Target, an OB-fold nucleic acid binding protein (tRNA/helicase type) from Methanobacterium: MVRRIQNNKNQGWEEVKDPEDSIWRPEAIGDEISGIYLCKETDVGIYHSNKYTLETDNGEVDVFGSAVLDKKFDDIPIGYEVKIIYQGEKPSKPPKKPFKLFQVFKRSVNPD

Starting binder, a 117-residue nanobody (VHH): QVQLVESGGGLVQAGGSLRLSCAASGITFRPITLAWYRQDPGKQRALVARISKKGTTNYDDSVKGRFTISRDNAKNTVHLQMNSLKPEDTAVYYCNAYDLKLKRHYWGQGTQVTVSS

Co-folded model of the target and the binder:
Amino acid sequence: MVRRIQNNKNQGWEEVKDPEDSIWRPEAIGDEISGIYLCKETDVGIYHSNKYTLETDNGEVDVFGSAVLDKKFDDIPIGYEVKIIYQGEKPSKPPKKPFKLFQVFKRSVNPD
Amino acid sequence: QVQLVESGGGLVQAGGSLRLSCAASGITFRPITLAWYRQDPGKQRALVARISKKGTTNYDDSVKGRFTISRDNAKNTVHLQMNSLKPEDTAVYYCNAYDLKLKRHYWGQGTQVTVSS
Repeated sequence: MVRRIQNNKNQGWEEVKDPEDSIWRPEAIGDEISGIYLCKETDVGIYHSNKYTLETDNGEVDVFGSAVLDKKFDDIPIGYEVKIIYQGEKPSKPPKKPFKLFQVFKRSVNPD
Repeated sequence: QVQLVESGGGLVQAGGSLRLSCAASGITFRPITLAWYRQDPGKQRALVARISKKGTTNYDDSVKGRFTISRDNAKNTVHLQMNSLKPEDTAVYYCNAYDLKLKRHYWGQGTQVTVSS
């Protein structure tokens, strides 16, 4: 059995990873991602979500949309530099789930 | 130091083709995305086509099916094949390199593309 180990106790085993699946998954308030907005894919998965792809310094990263993010991305042209900062969750009255909040910045490209 | 040298612009009749080329130096081993932008008088530069280091391409809707971006990472070149040109494609075209770690853009001097009707 191949174990997935990321510490000095792997005893010489190396994890054989699945093909890279790079989705931005913020966990702590202040977590951020930035890069060049490459494309939007609509109707993704069983929830028919939007998926926004950014090219970052560590490769291409996908950001799944939500009511909050979709609204902000509507105002961002492809090719703009984008920064997204996770701001935590806002509670909702049951049965509604909490929703994630984001601060989003954009800038156009100018010559120096 | 990153340097970009463009070539291939000029005057062409509507329906014709042009191939823009850009030689990029100083980008080896850097996380660089390459692109072509256009600029109309009085407007901000607008993305025409982008190609990631991995080869993922993106096109403005107005050029899809007519323009093709390609890059050769061994030669550090990027090209824009422009087919079925329209007068609306007339603009100054800029090669762009963006260093994703340093958050810095590098630009060529621009090349004029003029499409006559």

The site combines strand residues of the target, including hydrophobic Ile36 and Leu38 and acidic Glu55, Glu60 and Glu81, with loop residues around Asp57, Ile78 and Val109. The nanobody meets it through all three CDRs and part of its framework. All structures and binding changes described here are computational predictions, not observations. Numbering is sequential along each chain and follows no antibody scheme. Changes are always in the binder, and each variant is compared with the parent sequence, the best design up to that point.

The first variant is Lys53Tyr/Tyr98Leu. The backbone of Lys53 (CDR2) hydrogen-bonds to target Glu55, while Tyr98 (CDR3) rests on target Ile36 and hydrogen-bonds to Glu81. The pair pushes predicted binding sharply downward. No reliable pose emerges. Leucine cannot make the bond to Glu81, but the bulky ring at 53 could equally be responsible.

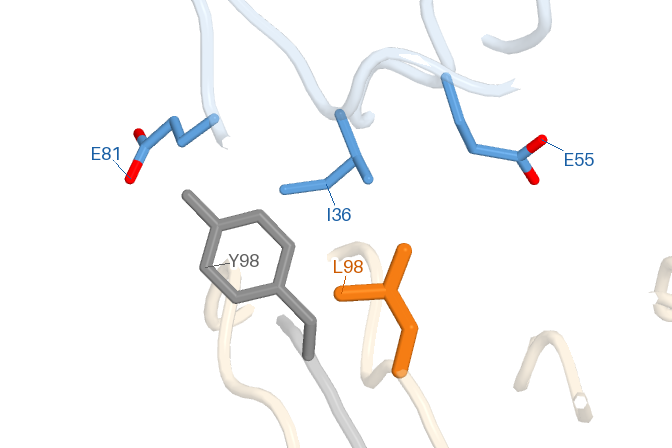
Tyr98Leu beside target Ile36, Glu55 and Glu81, with the old side chain gray, the new one orange and target residues blue. The close-ups each come from a single predicted structure, whose polar contacts are dashed; the discussion ignores those that don't recur across predictions.

Tyr98Trp/Leu100Lys changes the same tyrosine and CDR3 Leu100, which lies against target Glu55, Thr56 and Asp57. Introducing it is expected to lower binding greatly. The binder cannot be placed with confidence, so a positive charge near these acids evidently does not suffice in this combination.

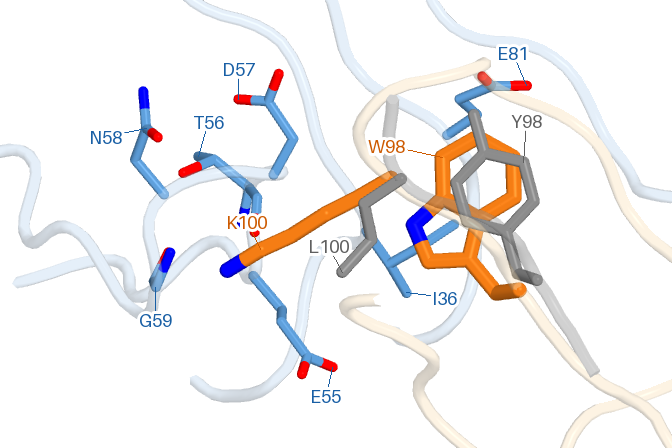
Tyr98Trp/Leu100Lys on the parent's pose, with target Ile36, Glu55, Asp57 and Glu81.

Ser52Gln/Lys103Thr replaces two hydrogen-bond donors, Ser52 (CDR2) to target Glu60 and Lys103 (CDR3) to target Ser34. Binding drops steeply, per the model. The pose is uncertain; glutamine may be too long for the first bond, or threonine too short for the second.

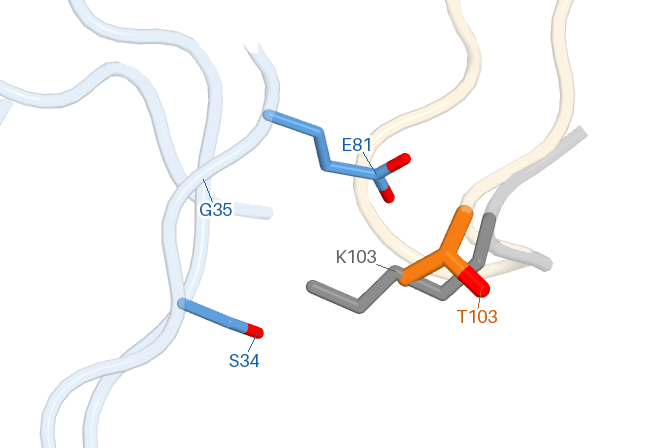
Lys103Thr on the parent's pose, with target Ser34 and Glu81.

Tyr98Arg/Leu100Tyr again alters the side chains facing target Ile36 and Glu81 and the stretch from Glu55 to Asp57. Predicted binding deteriorates markedly, and no dependable complex forms. Arginine could in principle pair with Glu81, whereas a ring at 100 may fit poorly in the leucine's place.

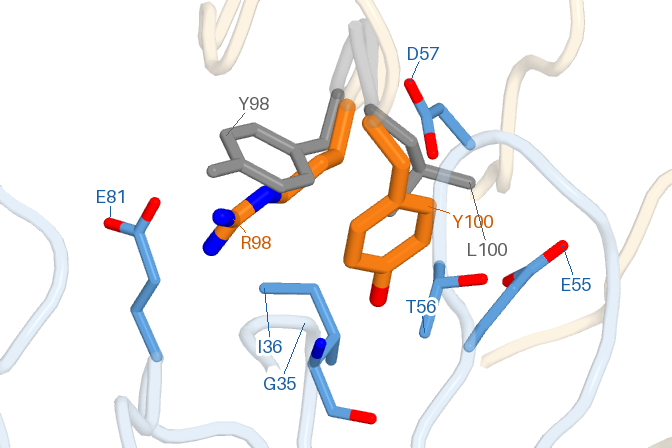
Tyr98Arg/Leu100Tyr on the parent's pose, with target Ile36, Glu55, Asp57 and Glu81.

Leu100Met/Lys103Ser changes the leucine beside target Asp57 and the lysine bonded to target Ser34. It sends computed binding far downward, leaving the pose unresolved. Methionine is a mild substitute, so shortening residue 103 is a plausible cause, though the two are not separated.

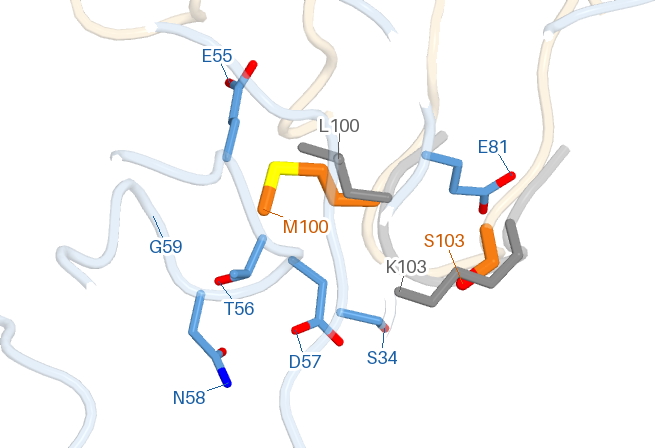
Leu100Met/Lys103Ser on the parent's pose, with target Ser34, Glu55, Asp57 and Glu81.

In Thr33Val/Arg50Ala, the original Thr33 (CDR1) hydrogen-bonds to target Glu55, and Arg50 (CDR2) lies across target Ile36 and Leu38. These changes are predicted to lower binding. No pose is well supported. Valine keeps threonine's shape but lacks its hydroxyl, and may leave the Glu55 carboxylate short of a partner.

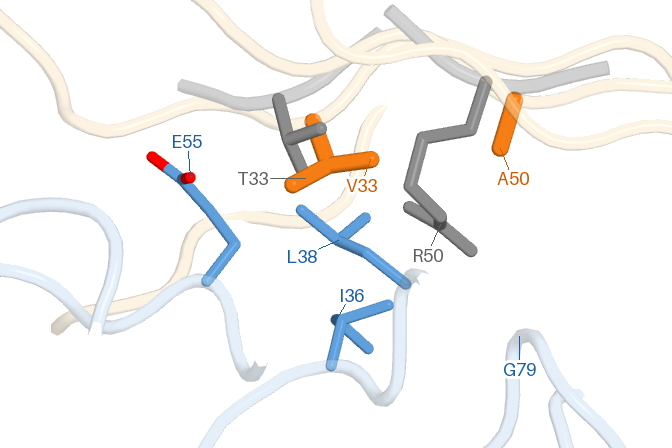
Thr33Val/Arg50Ala with target Ile36, Leu38 and Glu55.

Thr56Ser/Tyr98Gln involves binder Thr56 (CDR2), which contacts and hydrogen-bonds to target Glu60, and the tyrosine over target Ile36 and Glu81. Modelled binding falls a long way, without a settled pose. Both replacements can still donate hydrogen bonds, so lost nonpolar surface may be what matters.

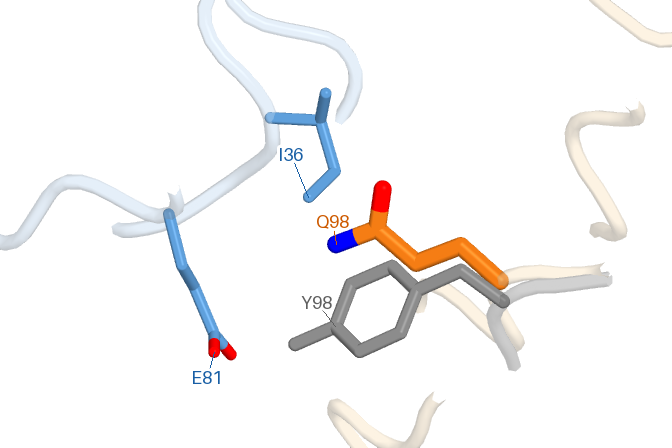
Tyr98Gln on the parent's pose, with target Ile36 and Glu81.

Leu100Ile/Lys101Gly changes adjacent CDR3 residues that both touch target Asp57. Predicted binding deteriorates, and the binder's placement becomes unclear. Isoleucine branches closer to the backbone and glycine adds flexibility, so either could disturb the loop.

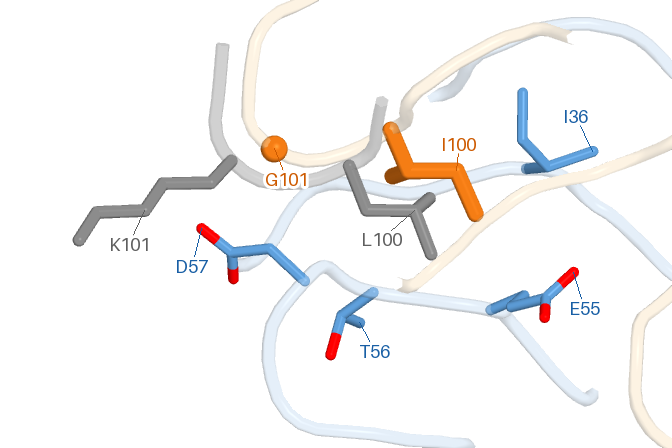
Leu100Ile/Lys101Gly with target Ile36, Glu55, Thr56 and Asp57.

Lys53Gln/His105Asn replaces the lysine whose backbone bonds to target Glu55 and the CDR3 histidine resting on target Val109. The pair pushes predicted binding upward. Gln53 keeps the backbone bond and adds a second hydrogen bond to Glu55, while Asn105 only grazes target Val109 and Asn110. Binder Asn58 also gains contact with target Ile78. The extra bond is a likely contributor, although neither change is tested alone. This variant becomes the parent sequence.

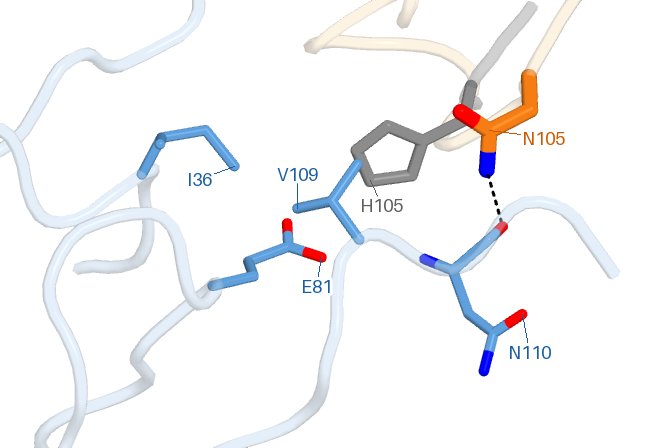
His105Asn with target Val109 and Asn110.

Ile32Asn/Asn105Gly alters two residues with only glancing contacts, Ile32 (CDR1) with target Glu55 and Asn105 with target Val109 and Asn110. It is expected to weaken binding severely, and gives no trustworthy pose. The contacts do not explain this; the changes may instead destabilize the binder's own loops.

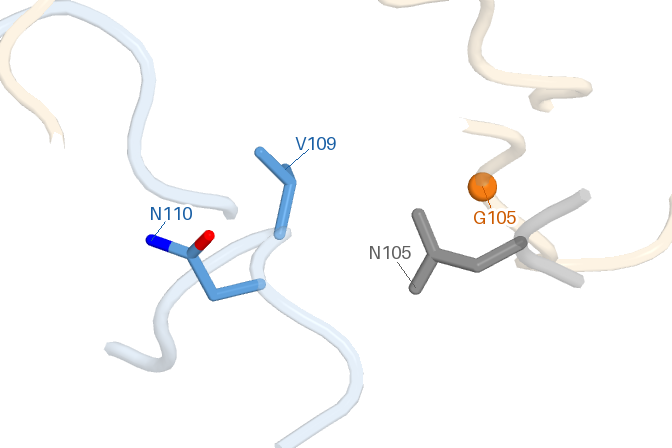
Asn105Gly with target Val109 and Asn110.

Next is Arg50Gly/Tyr98Arg. In the present parent both residues touch target Ile36, and Tyr98 also contacts Val109 and bonds to Glu81. Binding holds roughly steady, per the model. Gly50 makes no lasting contact, while Arg98 stays on Ile36 and forms a salt bridge with Glu81, though close to the like charge of target Arg107. Elsewhere, binder Lys54 gains a salt bridge to target Glu60 and Gln53 loses its added bond. Gains and losses appear to cancel, and the parent is kept.

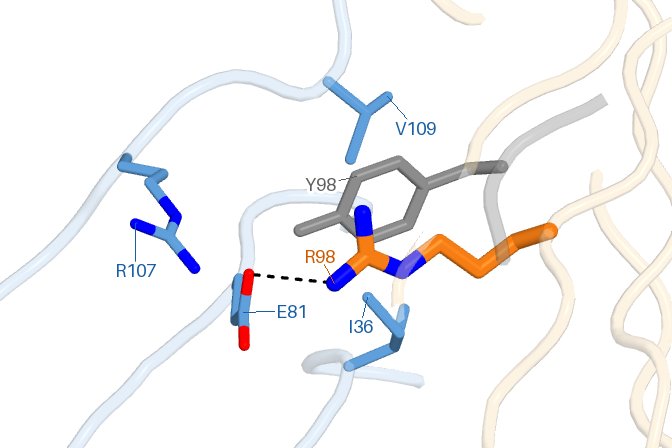
Tyr98Arg with target Ile36, Glu81, Arg107 and Val109.

Thr56Asn/Leu100Ser changes the threonine on target Leu38 and Glu60, and the leucine that now reaches target Ile36 as well as Glu55 through Asp57. Computed binding deteriorates greatly, with no clear pose. Both replacements are more polar, and probably cover the hydrophobic strand residues less well.

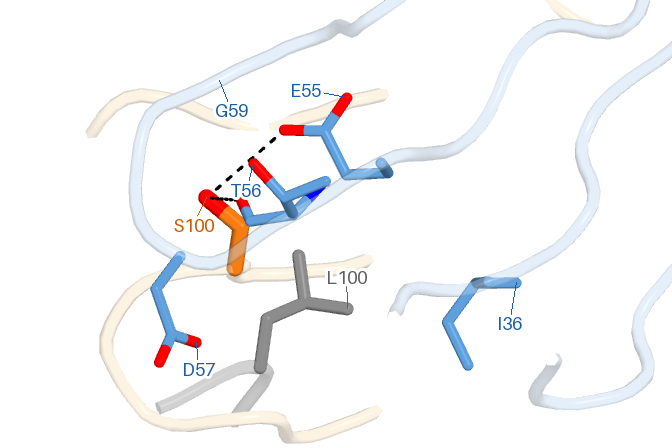
Leu100Ser with target Ile36, Glu55, Thr56 and Asp57.

Lys54His/Leu100Arg replaces the CDR2 lysine lying against target Glu60, together with the same leucine. It drives predicted binding strongly downward, and the complex is poorly defined. Histidine gives up most of the positive charge beside Glu60, and arginine may, like the other substitutes, fail to match the shape of Leu100.

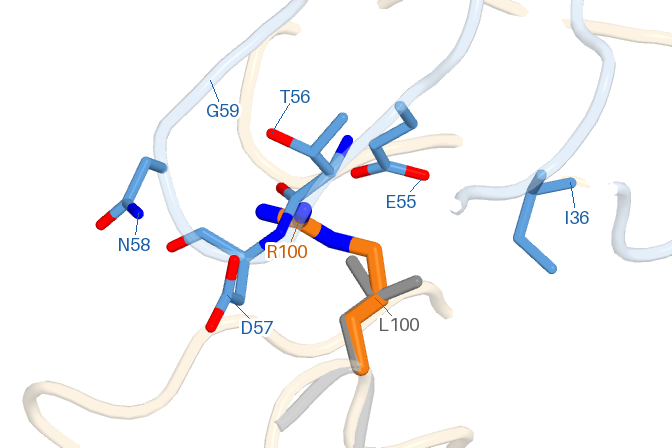
Leu100Arg on the parent's pose, with target Ile36, Glu55, Thr56 and Asp57.

In Asn58Ala/Lys103Arg, binder Asn58 (CDR2) starts out bonded to the backbone of target Leu38 and touching Ile78, while Lys103 has a salt bridge to target Glu81 in this parent. Introducing the pair is predicted to raise binding. Ala58 barely reaches its former partners. Arg103 keeps the salt bridge and also hydrogen-bonds to target Ser34, despite nearby target Arg107. Its broad guanidinium group may serve both partners at once, although the alanine could also contribute. Both changes are carried forward.

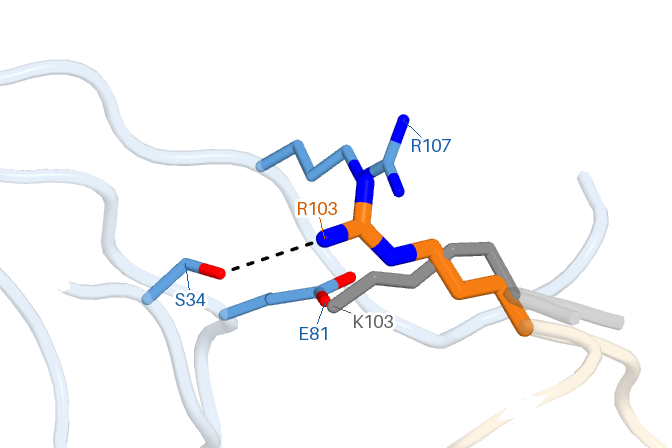
Lys103Arg with target Ser34, Glu81 and Arg107.

Ser52Ala/Tyr98Glu removes the hydroxyls that bond to target Glu60 and Glu81, respectively. Binding drops heavily, per the model, and no convincing pose remains. Alanine cannot donate to Glu60, and Glu98 would probably be repelled by Glu81.

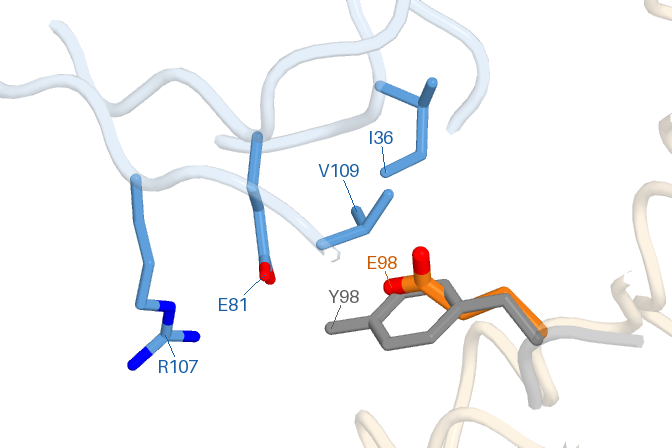
Tyr98Glu with target Ile36, Glu81, Arg107 and Val109.

Pro31Leu/Arg50Lys changes the CDR1 proline against target Asp57 and the arginine against target Ile36. Predicted binding worsens substantially, with the pose left in doubt. Since glycine at 50 is tolerated in another variant, loss of the rigid proline is the more likely cause, though this is not isolated.

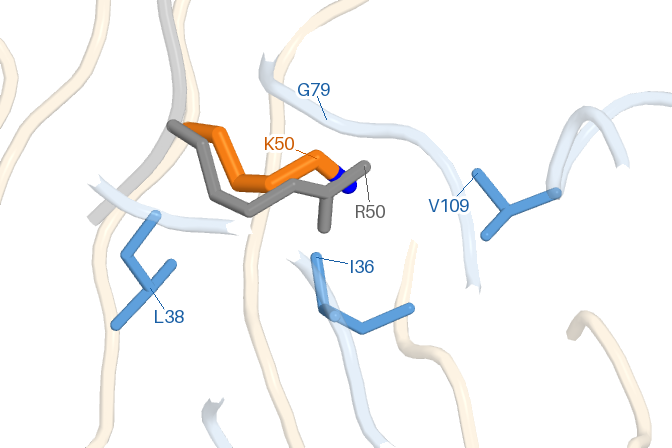
Arg50Lys with target Ile36, Leu38 and Val109.

Leu102Thr/Arg104Glu alters two CDR3 residues that make no persistent contact with the target. The pair moves computed binding upward. Neither new residue makes a steady contact either, but neighbouring Lys101 regains its contact with target Asp57. Contacts explain little here, and an effect on the shape or charge balance of the loop is possible. This variant becomes the parent sequence.

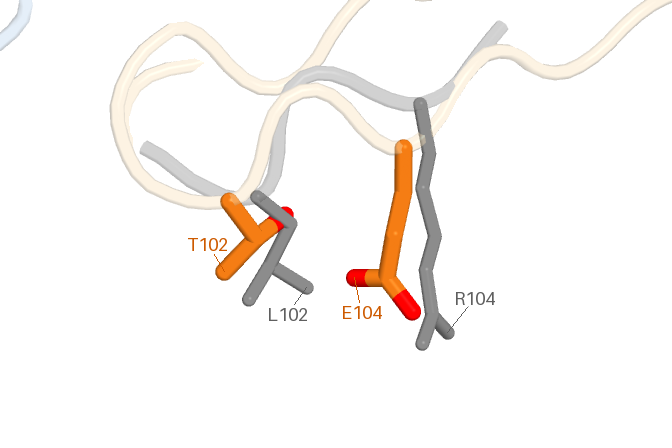
Leu102Thr/Arg104Glu, with no target residue close enough to be drawn.

Ser52Thr/Tyr98Leu changes the serine that touches target Glu55 and bonds to Glu60, and the tyrosine spanning target Ile36, Glu81 and Val109. It is expected to leave binding about intact. Thr52 keeps the Glu60 bond and adds contact with target Leu38, whereas Leu98 retains only Ile36. Binder Tyr37 picks up target Val109, Gln53 loses its added bond, and binder Thr56 leaves Leu38. The new packing may offset the losses, and the tyrosine is evidently replaceable in this setting. The parent is kept.

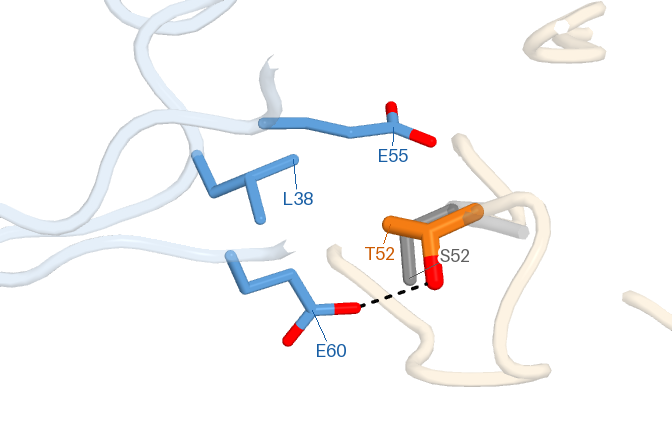
Ser52Thr with target Leu38, Glu55 and Glu60.

The best design overall carries Lys53Gln/Asn58Ala/Leu102Thr/Lys103Arg/Arg104Glu/His105Asn. It is predicted to bind far better than the starting nanobody, with moderate confidence in the modelled interface.

Final sequence: QVQLVESGGGLVQAGGSLRLSCAASGITFRPITLAWYRQDPGKQRALVARISQKGTTAYDDSVKGRFTISRDNAKNTVHLQMNSLKPEDTAVYYCNAYDLKTRENYWGQGTQVTVSS

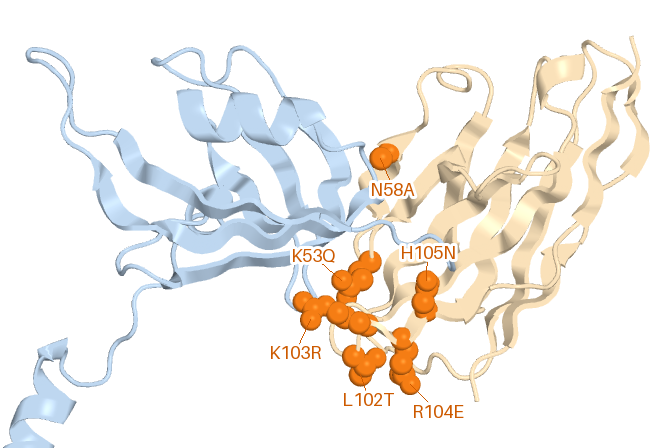
The final complex, with the target pale blue, the binder pale orange and side chains that differ from the start as orange spheres.

The predictions favor a binder that offers hydrogen-bond donors to the target's three glutamates while covering the hydrophobic residues beside them. Target Glu55 is served by binder Thr33 and Gln53, and target Glu60 by small hydroxyl side chains at 52 and 56 together with Lys54. Target Glu81 and Ser34 suit a long, basic residue at 103, with arginine in the best design. Position 98 covers target Ile36, with tyrosine also bonding to Glu81; arginine and leucine each hold their ground there in one pairing only. Binder Pro31, Leu100 and Lys101 fit around target Asp57, while framework Leu47, Arg45 and Trp107 cover target Ile78 and the segment from Val109 to Pro111.

The predictions disfavor replacing Leu100, since all six variants that do so lose ground. They also weigh against removing the hydroxyl at 33 or 52, shortening 103, placing an acid at 98, and introducing glycine at 101 or 105. Because every change is made in a pair, these preferences remain inferences about the individual positions.